Interviewer: An exposed phenylalanine stands out at this site on the target, a DUF952 domain-containing protein from Pleurotus.

Here is the target sequence: MANIHQATYVYKLVHPTTPPPDPLPASLPLSELDVQSGFIHLSTARQVPGTLKLFFTNEPRMYVLRIPIKAIEKDLRWEAPSVPVSGDGDAESTFPHLYNGTLGSAEVESVALWEKGEGTWDNVLGTEEVTSWLFD

And the starting design, a 93-residue minibinder: MTREERIERLLRRMLALLEAKLAEMEERGIDPNNENYSMVESFMQNIKEVLENGEFEEFVDLFSLDAVQYAMSHFEESDHDVFYELAEIIRSR

Predicted complex (target, then binder):
Amino acid sequence: MANIHQATYVYKLVHPTTPPPDPLPASLPLSELDVQSGFIHLSTARQVPGTLKLFFTNEPRMYVLRIPIKAIEKDLRWEAPSVPVSGDGDAESTFPHLYNGTLGSAEVESVALWEKGEGTWDNVLGTEEVTSWLFD
Amino acid sequence: MTREERIERLLRRMLALLEAKLAEMEERGIDPNNENYSMVESFMQNIKEVLENGEFEEFVDLFSLDAVQYAMSHFEESDHDVFYELAEIIRSR
């Protein structure tokens, strides 16, 4: 991976207690974290597996929204973490945050529902369905 | 102290923070299906498992700086020191 500015997609993890409506509305509800932060938290393809394995270990399923960067780039910012590390702007040091925008039917290209069941996220992440869909 | 001892000490501090956070949420009557509850519970479970099996570097390898930031965002600034140290451990790998 040479440069995050050459990526095509960013992703939104959506917890199954607030499933995205089908069809998608013009504006999806914000998570509590997004409200508190003042921006919508998004992930790169590389960031999704760790988040699932670390923080959603016991969830039997998760929704993942695939979003073309071009659909939101006006309001998308790539920000360094607030942790005190020397950030130089490489892809692993910055995070996609969506300011003043919405996520809905106009922005979201595809909605996936990944069923883990009682298995592992590694099993799900290793399937062709996921590996062919979750990319920069 | 060794790198593994540093990681273990850090994880025990993080576990204490997460236990306090979970207890606070339970006291407030937060539904166990709540996203933040699920995140805290999952993170706690992973830390407890690592403290038991000693696979500290394998656990640290799961983190990127964005994962540290994500976890840290759930806590007040006064609790951020442990996340700053975790970030340093990740970068020194």

How do they meet?

Designer: That phenylalanine is target F55. The binder's second and fourth helices close around it, while the third touches target L54 and the fifth reaches the target loop around V83. All structures and changes in binding here are computed, not measured.

Interviewer: Take F63M, in a binder loop, where phenylalanine rests on target L54. Is the predicted effect on affinity positive, negative, or null?

Designer: Null, so the starting design stays. Methionine also lies against L54, suggesting that this contact needs no aromatic ring.

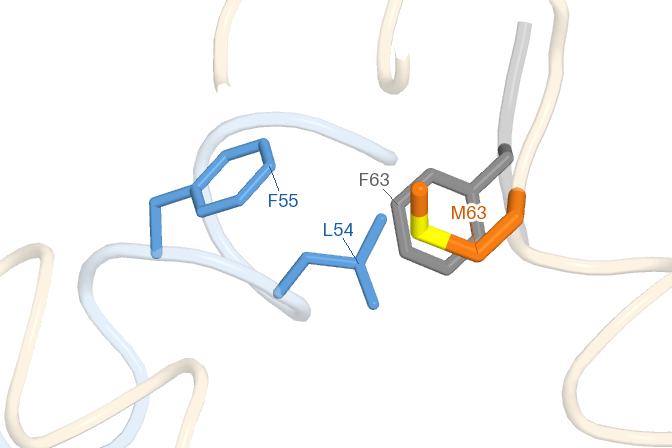
F63M near target L54 and F55, with the old side chain gray, the new one orange and target residues blue. These views use one predicted model apiece and draw its polar contacts as dashes; the description keeps to bonds found in a majority of the models.

Interviewer: In N33T+F59M, the loop asparagine grazes target H15 and T17, and the helix 3 phenylalanine leans on L54. How does this design compare?

Designer: It is predicted to bind more weakly. Binder T33 gains a backbone hydrogen bond to T17, but M59 hardly reaches L54. Thinner hydrophobic cover may be the cost, though either edit could be responsible.

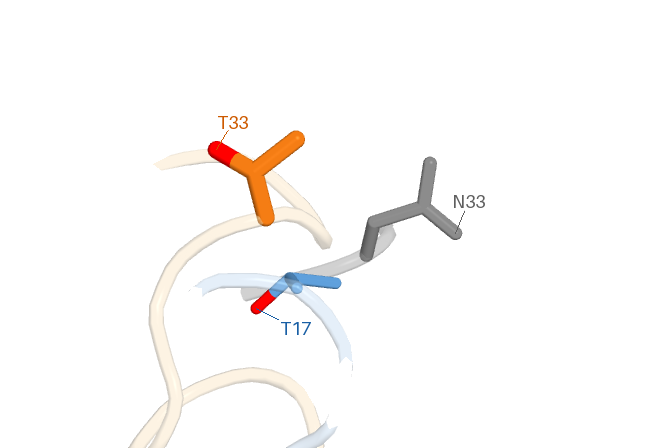
N33T beside target T17.

Interviewer: E35L+S38V+F43M alters helix 2, where E35 touches target H15 and F56, S38 hydrogen-bonds to E59, and F43 meets F55. Is predicted binding increased, decreased, or unchanged?

Designer: Decreased. Binder V38 touches F56 and E59, and M43 touches L54 and F55, but L35 loses H15. Valine cannot replace serine's hydrogen bond, which may outweigh the added packing.

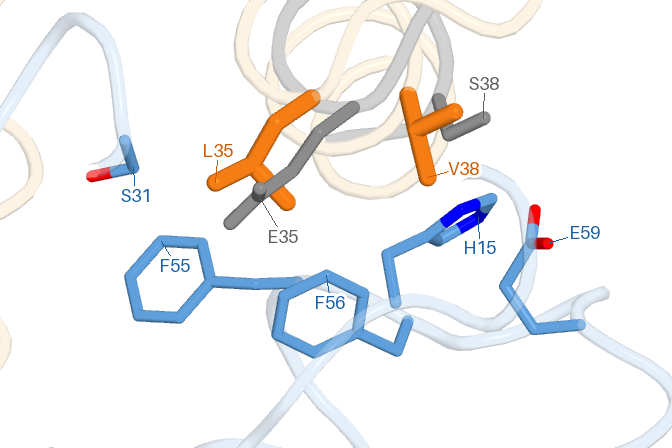
S38V and E35L near target H15, F56 and E59.

Interviewer: Binder N46, in helix 2, hydrogen-bonds to target T57 and the backbone of K53 and L54. Would N46D be a predicted gain or loss?

Designer: A large loss, and the design cannot be placed on the target with confidence. Aspartate has no side-chain hydrogen to donate, and its charge probably sits badly against backbone carbonyls.

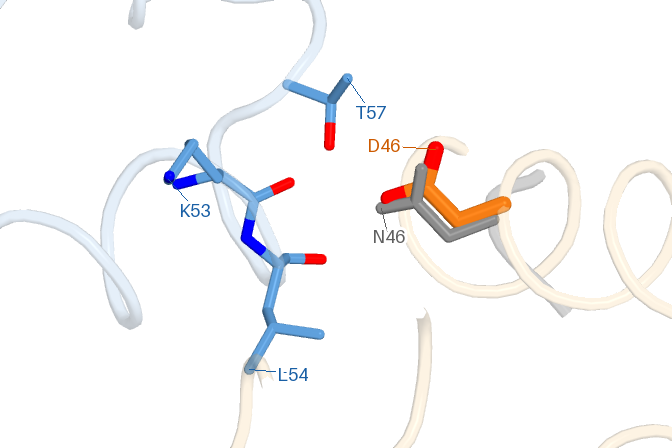
N46D laid onto the earlier design's pose, beside target K53, L54 and T57.

Interviewer: Binder Q69, in helix 4, touches target P81 and hydrogen-bonds to the side chain and backbone of S82. Is Q69K something I'd regret ordering?

Designer: Probably; predicted binding gets worse. Lysine keeps P81 but loses the bonds to S82. That spot seems to want a hydrogen-bond acceptor, which lysine's side chain lacks.

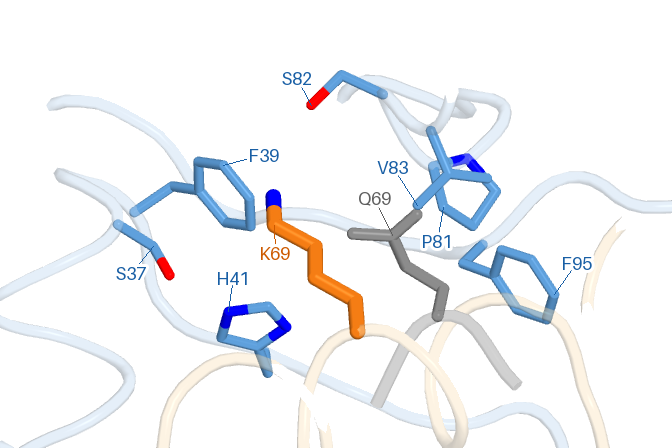
Q69K near target P81 and S82.

Interviewer: I only have budget for improvements. In N34R+L62N+A87V, loop residue N34 has no steady partner, L62 in helix 3 touches target L54, and A87 in helix 5 touches V83. Does it qualify?

Designer: It doesn't; predicted binding goes down, although binder R34 forms a salt bridge with target E32 and both other contacts persist. Putting polar asparagine against L54 is one possible cause.

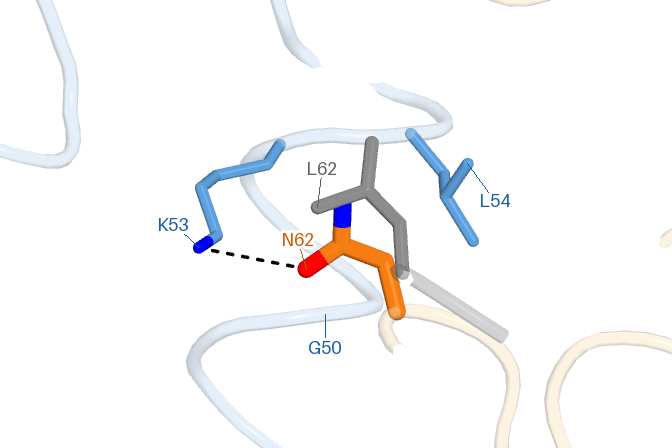
L62N beside target G50, K53 and L54.

Interviewer: For E35S+F63I+L65Q, binder E35 touches target H15 and F56, F63 touches L54, and L65 in helix 4 covers P81 and F95. Which way does predicted affinity move?

Designer: Downward. Binder S35 keeps only H15, I63 stays on L54, and Q65 leaves P81 and F95 for S93. Uncovering those nonpolar rings plausibly contributes.

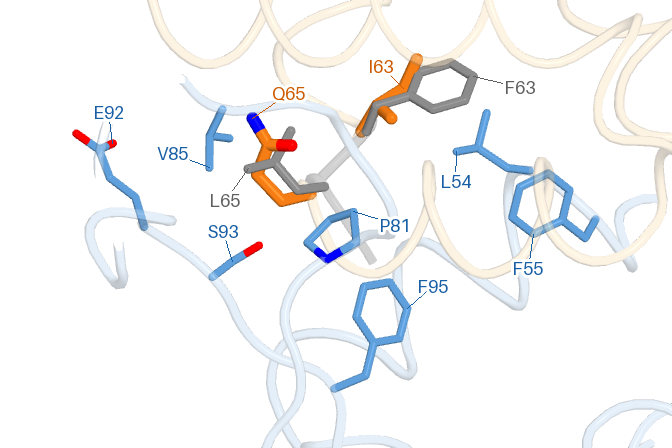
L65Q and F63I with target L54, P81, S93 and F95.

Interviewer: In S42Q+F63K, the helix 2 serine nestles against target F55, F56 and T57, bonding to T57's backbone, while F63 sits on L54. How does it compare?

Designer: Weaker binding is predicted. Binder Q42 adds hydrogen bonds to target E59 and N58's backbone, but K63 leaves L54 and only brushes R46. Binder Q45 also loses its bond to N58. The new bonds may not repay those losses.

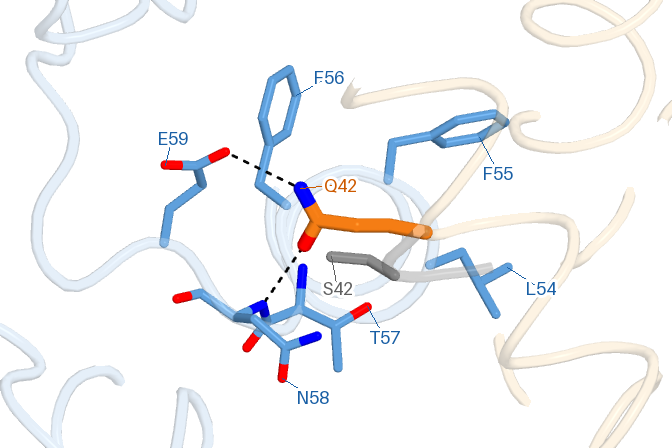
S42Q among target F55, F56, T57, N58 and E59.

Interviewer: Binder A67, in helix 4, touches target F55. How would you classify predicted binding with A67D?

Designer: Increased, making this the best design so far. Aspartate hydrogen-bonds to target T51 and lies against both L54 and F55. It probably helps by reaching a hydroxyl that alanine cannot use.

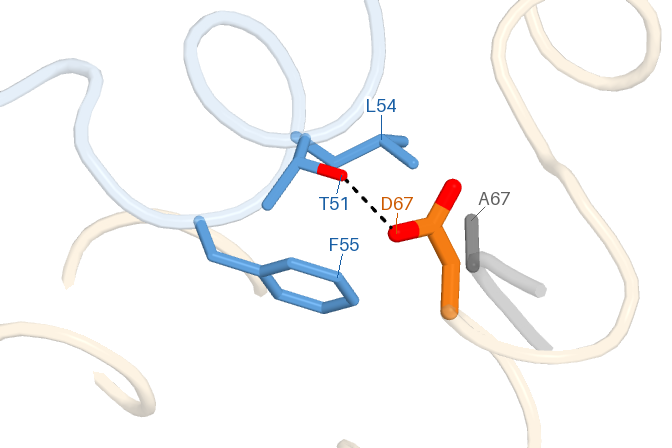
A67D with target T51, L54 and F55.

Interviewer: Building on A67D, is M39L a gain or a loss? That helix 2 methionine presses on target F55.

Designer: A large predicted loss. Leucine still touches F55, so the contacts offer no explanation. Its branched shape might fit less well in this particular design.

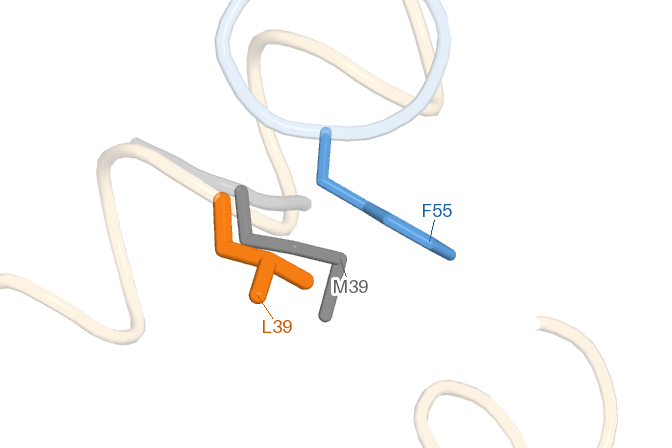
M39L against target F55.

Interviewer: Would I regret M39L+F63M, replacing the binder residues on target F55 and L54 respectively?

Designer: Probably; predicted binding is far worse, though both contacts remain. Given the single edits, M39L is the likely cause, and F63M does not rescue it.

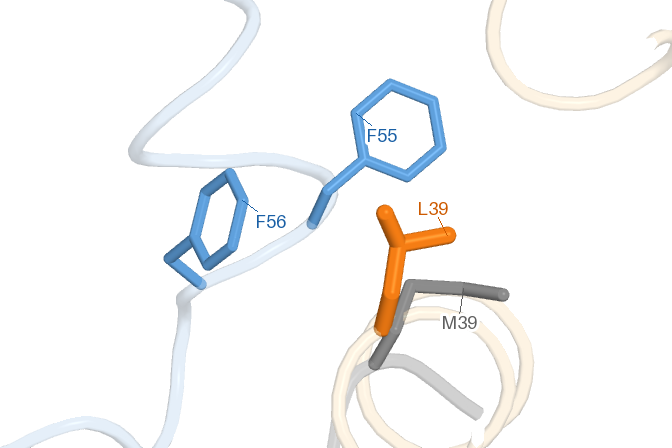
M39L near target F55 and F56.

Interviewer: Consider N46V+D66S+Y70L. Binder N46 bonds to target K53, L54 and T57; in helix 4, D66 touches F95 and Y70 touches L33 and F55. Does it earn a place in my budget?

Designer: It does; predicted binding goes up, and all three edits join A67D in the best design so far. Binder V46 rests on L54 and T57, while S66 and L70 keep their predecessors' partners. No edit can be credited alone, but the asparagine's hydrogen bonds appear dispensable here. The earlier trouble with aspartate was more likely its charge.

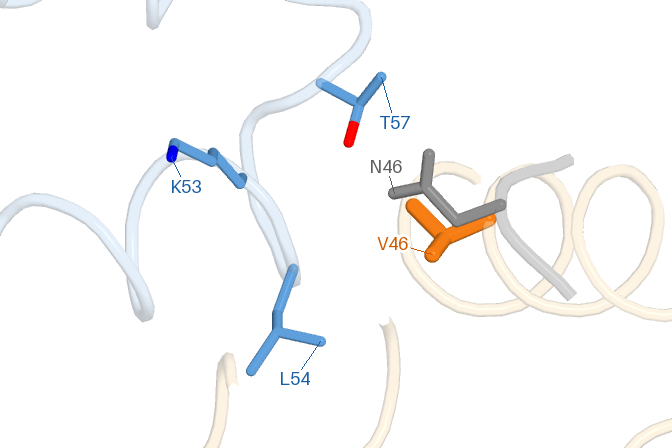
N46V beside target K53, L54 and T57.

Interviewer: In F63M+Y84R, binder F63 touches target L54, and Y84 in helix 5 lies on V83 and P84. Is the predicted effect positive, negative, or null?

Designer: Null, so neither edit is kept. Methionine holds L54, while arginine merely skims S82. The tyrosine's packing may be expendable, or offset by new contacts from binder L62 to target G50 and binder S73 to target L33.

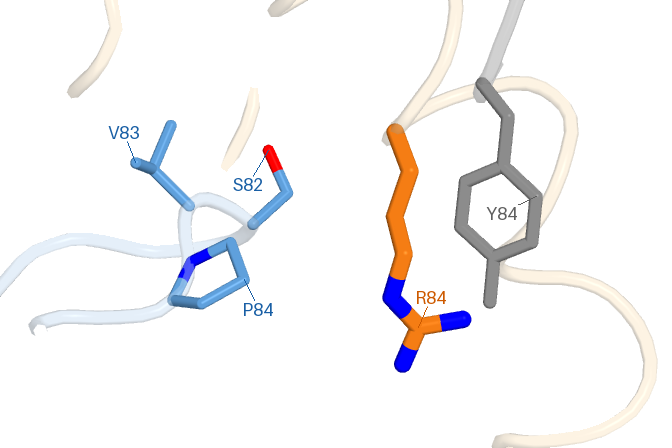
Y84R near target S82, V83 and P84.

Interviewer: Binder Q45, in helix 2, now only grazes target N58, and Q69 touches just P81. How does Q45D+Q69E compare with the best design so far?

Designer: It is predicted to bind more tightly, and both edits are carried forward. Binder D45 hydrogen-bonds to N58, and E69 restores bonding to S82 through its side chain and backbone. Carboxylates are good acceptors, which fits the lysine result at 69, though the two edits' contributions cannot be separated.

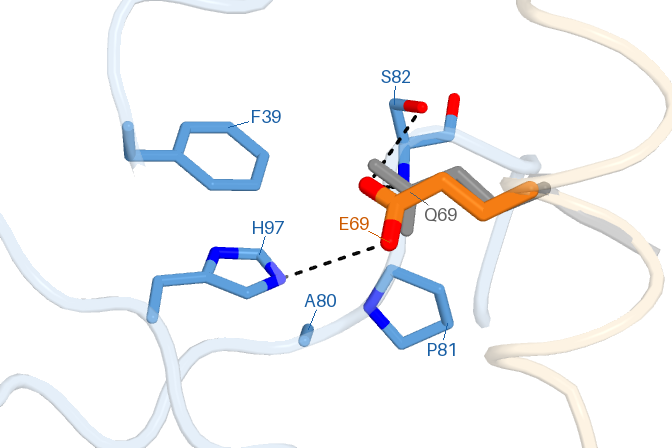
Q69E near target P81, S82 and H97.

Interviewer: In E41A+R91A, the helix 2 glutamate skims target N58. The helix 5 arginine touches V85 and hydrogen-bonds to S86 and P84's backbone. Is predicted binding increased, decreased, or unchanged?

Designer: Unchanged, and the edits are set aside. Binder A41 still skims N58, and A91 keeps only V85. The lost bonds may be worth little because water can replace them.

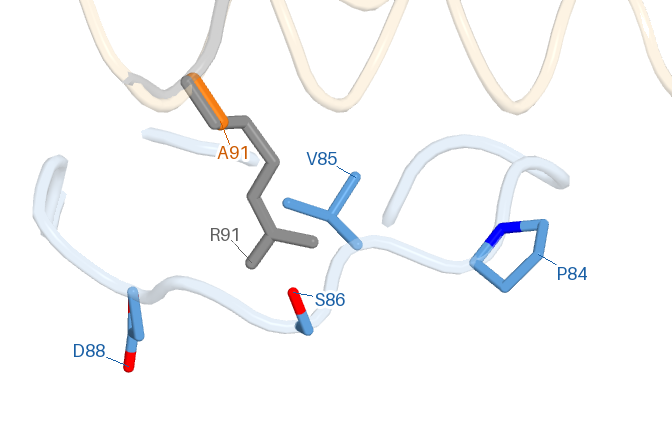
R91A beside target P84, V85 and S86.

Interviewer: Binder M72, in helix 4, rests on target V83. Would M72L be a gain or a loss?

Designer: Neither, by prediction, so methionine stays. Leucine also meets V83, which seems content with either hydrophobic partner.

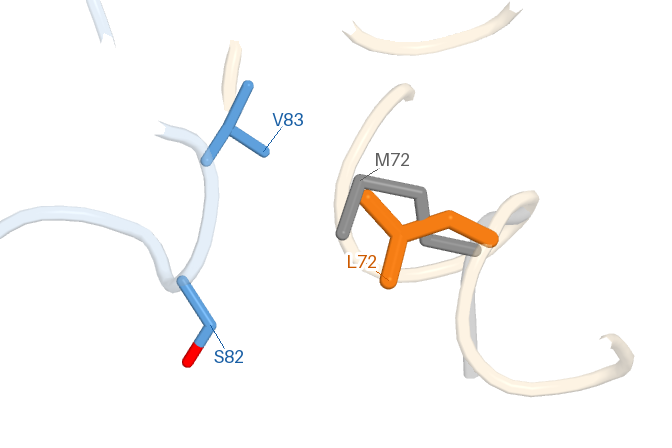
M72L near target S82 and V83.

Interviewer: In E24A+M39L, the helix 1 glutamate has no lasting target contact, while binder M39 now spans target L33, F55 and F56. Would I regret ordering it?

Designer: Not really; predicted binding is about the same, and the edits are not kept. Binder A24 stays off the interface, and L39 touches only F55. The contacts don't explain why leucine is tolerated now. The intervening edits or E24A may matter, so its penalty appears to depend on context.

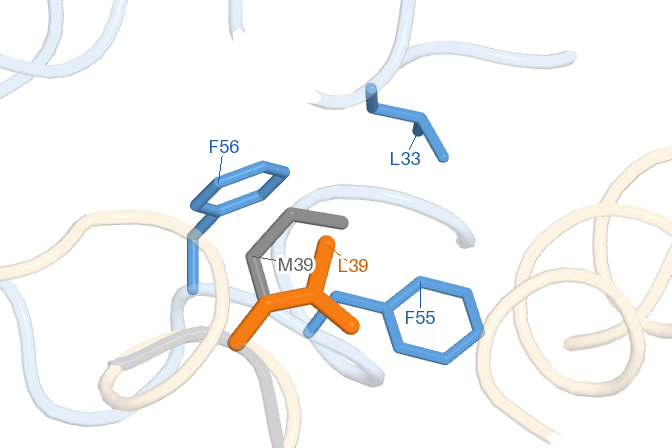
M39L with target L33, F55 and F56.

Interviewer: Which design is best overall?

Designer: The one carrying Q45D+N46V+D66S+A67D+Q69E+Y70L. It is predicted to bind far better than the start, with a confidently modelled interface.

Its sequence is: MTREERIERLLRRMLALLEAKLAEMEERGIDPNNENYSMVESFMDVIKEVLENGEFEEFVDLFSLSDVELAMSHFEESDHDVFYELAEIIRSR

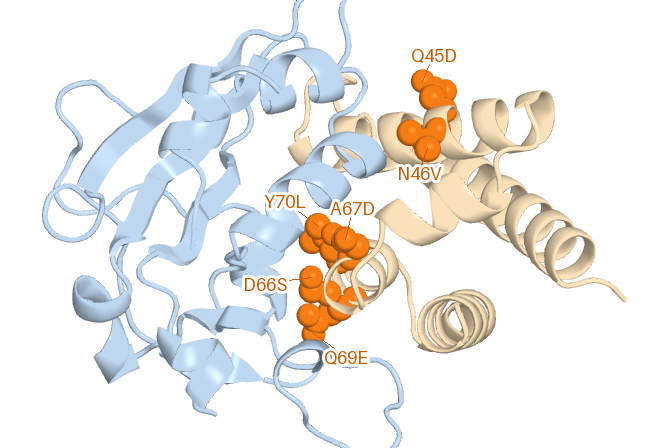
The final complex, with the target pale blue, the binder pale orange and side chains that differ from the start as orange spheres.

Interviewer: So what does this target want from a binder?

Designer: The predictions favor hydrophobic cover for target L54 and F55, supplied by binder M39, F43, F59, L62, F63, L70 and A71, with V46 alongside on target T57 and L65 on target P81 and F95. Methionine is the safer choice at 39, while 63 accepts phenylalanine or methionine and 72 accepts methionine or leucine.

Around that core, they favor well-placed hydrogen-bond acceptors. Binder D67, facing target T51, has the clearest support. Binder D45 facing target N58 and binder E69 facing target S82 help as a pair. Binder Y84 and R91 appear more forgiving.

The predictions argue against aspartate at binder position 46 and lysine at 69. Less certainly, since those edits came in groups, they discourage polar replacements at 62, 63 and 65, and giving up the serine at 38 that bonds to target E59.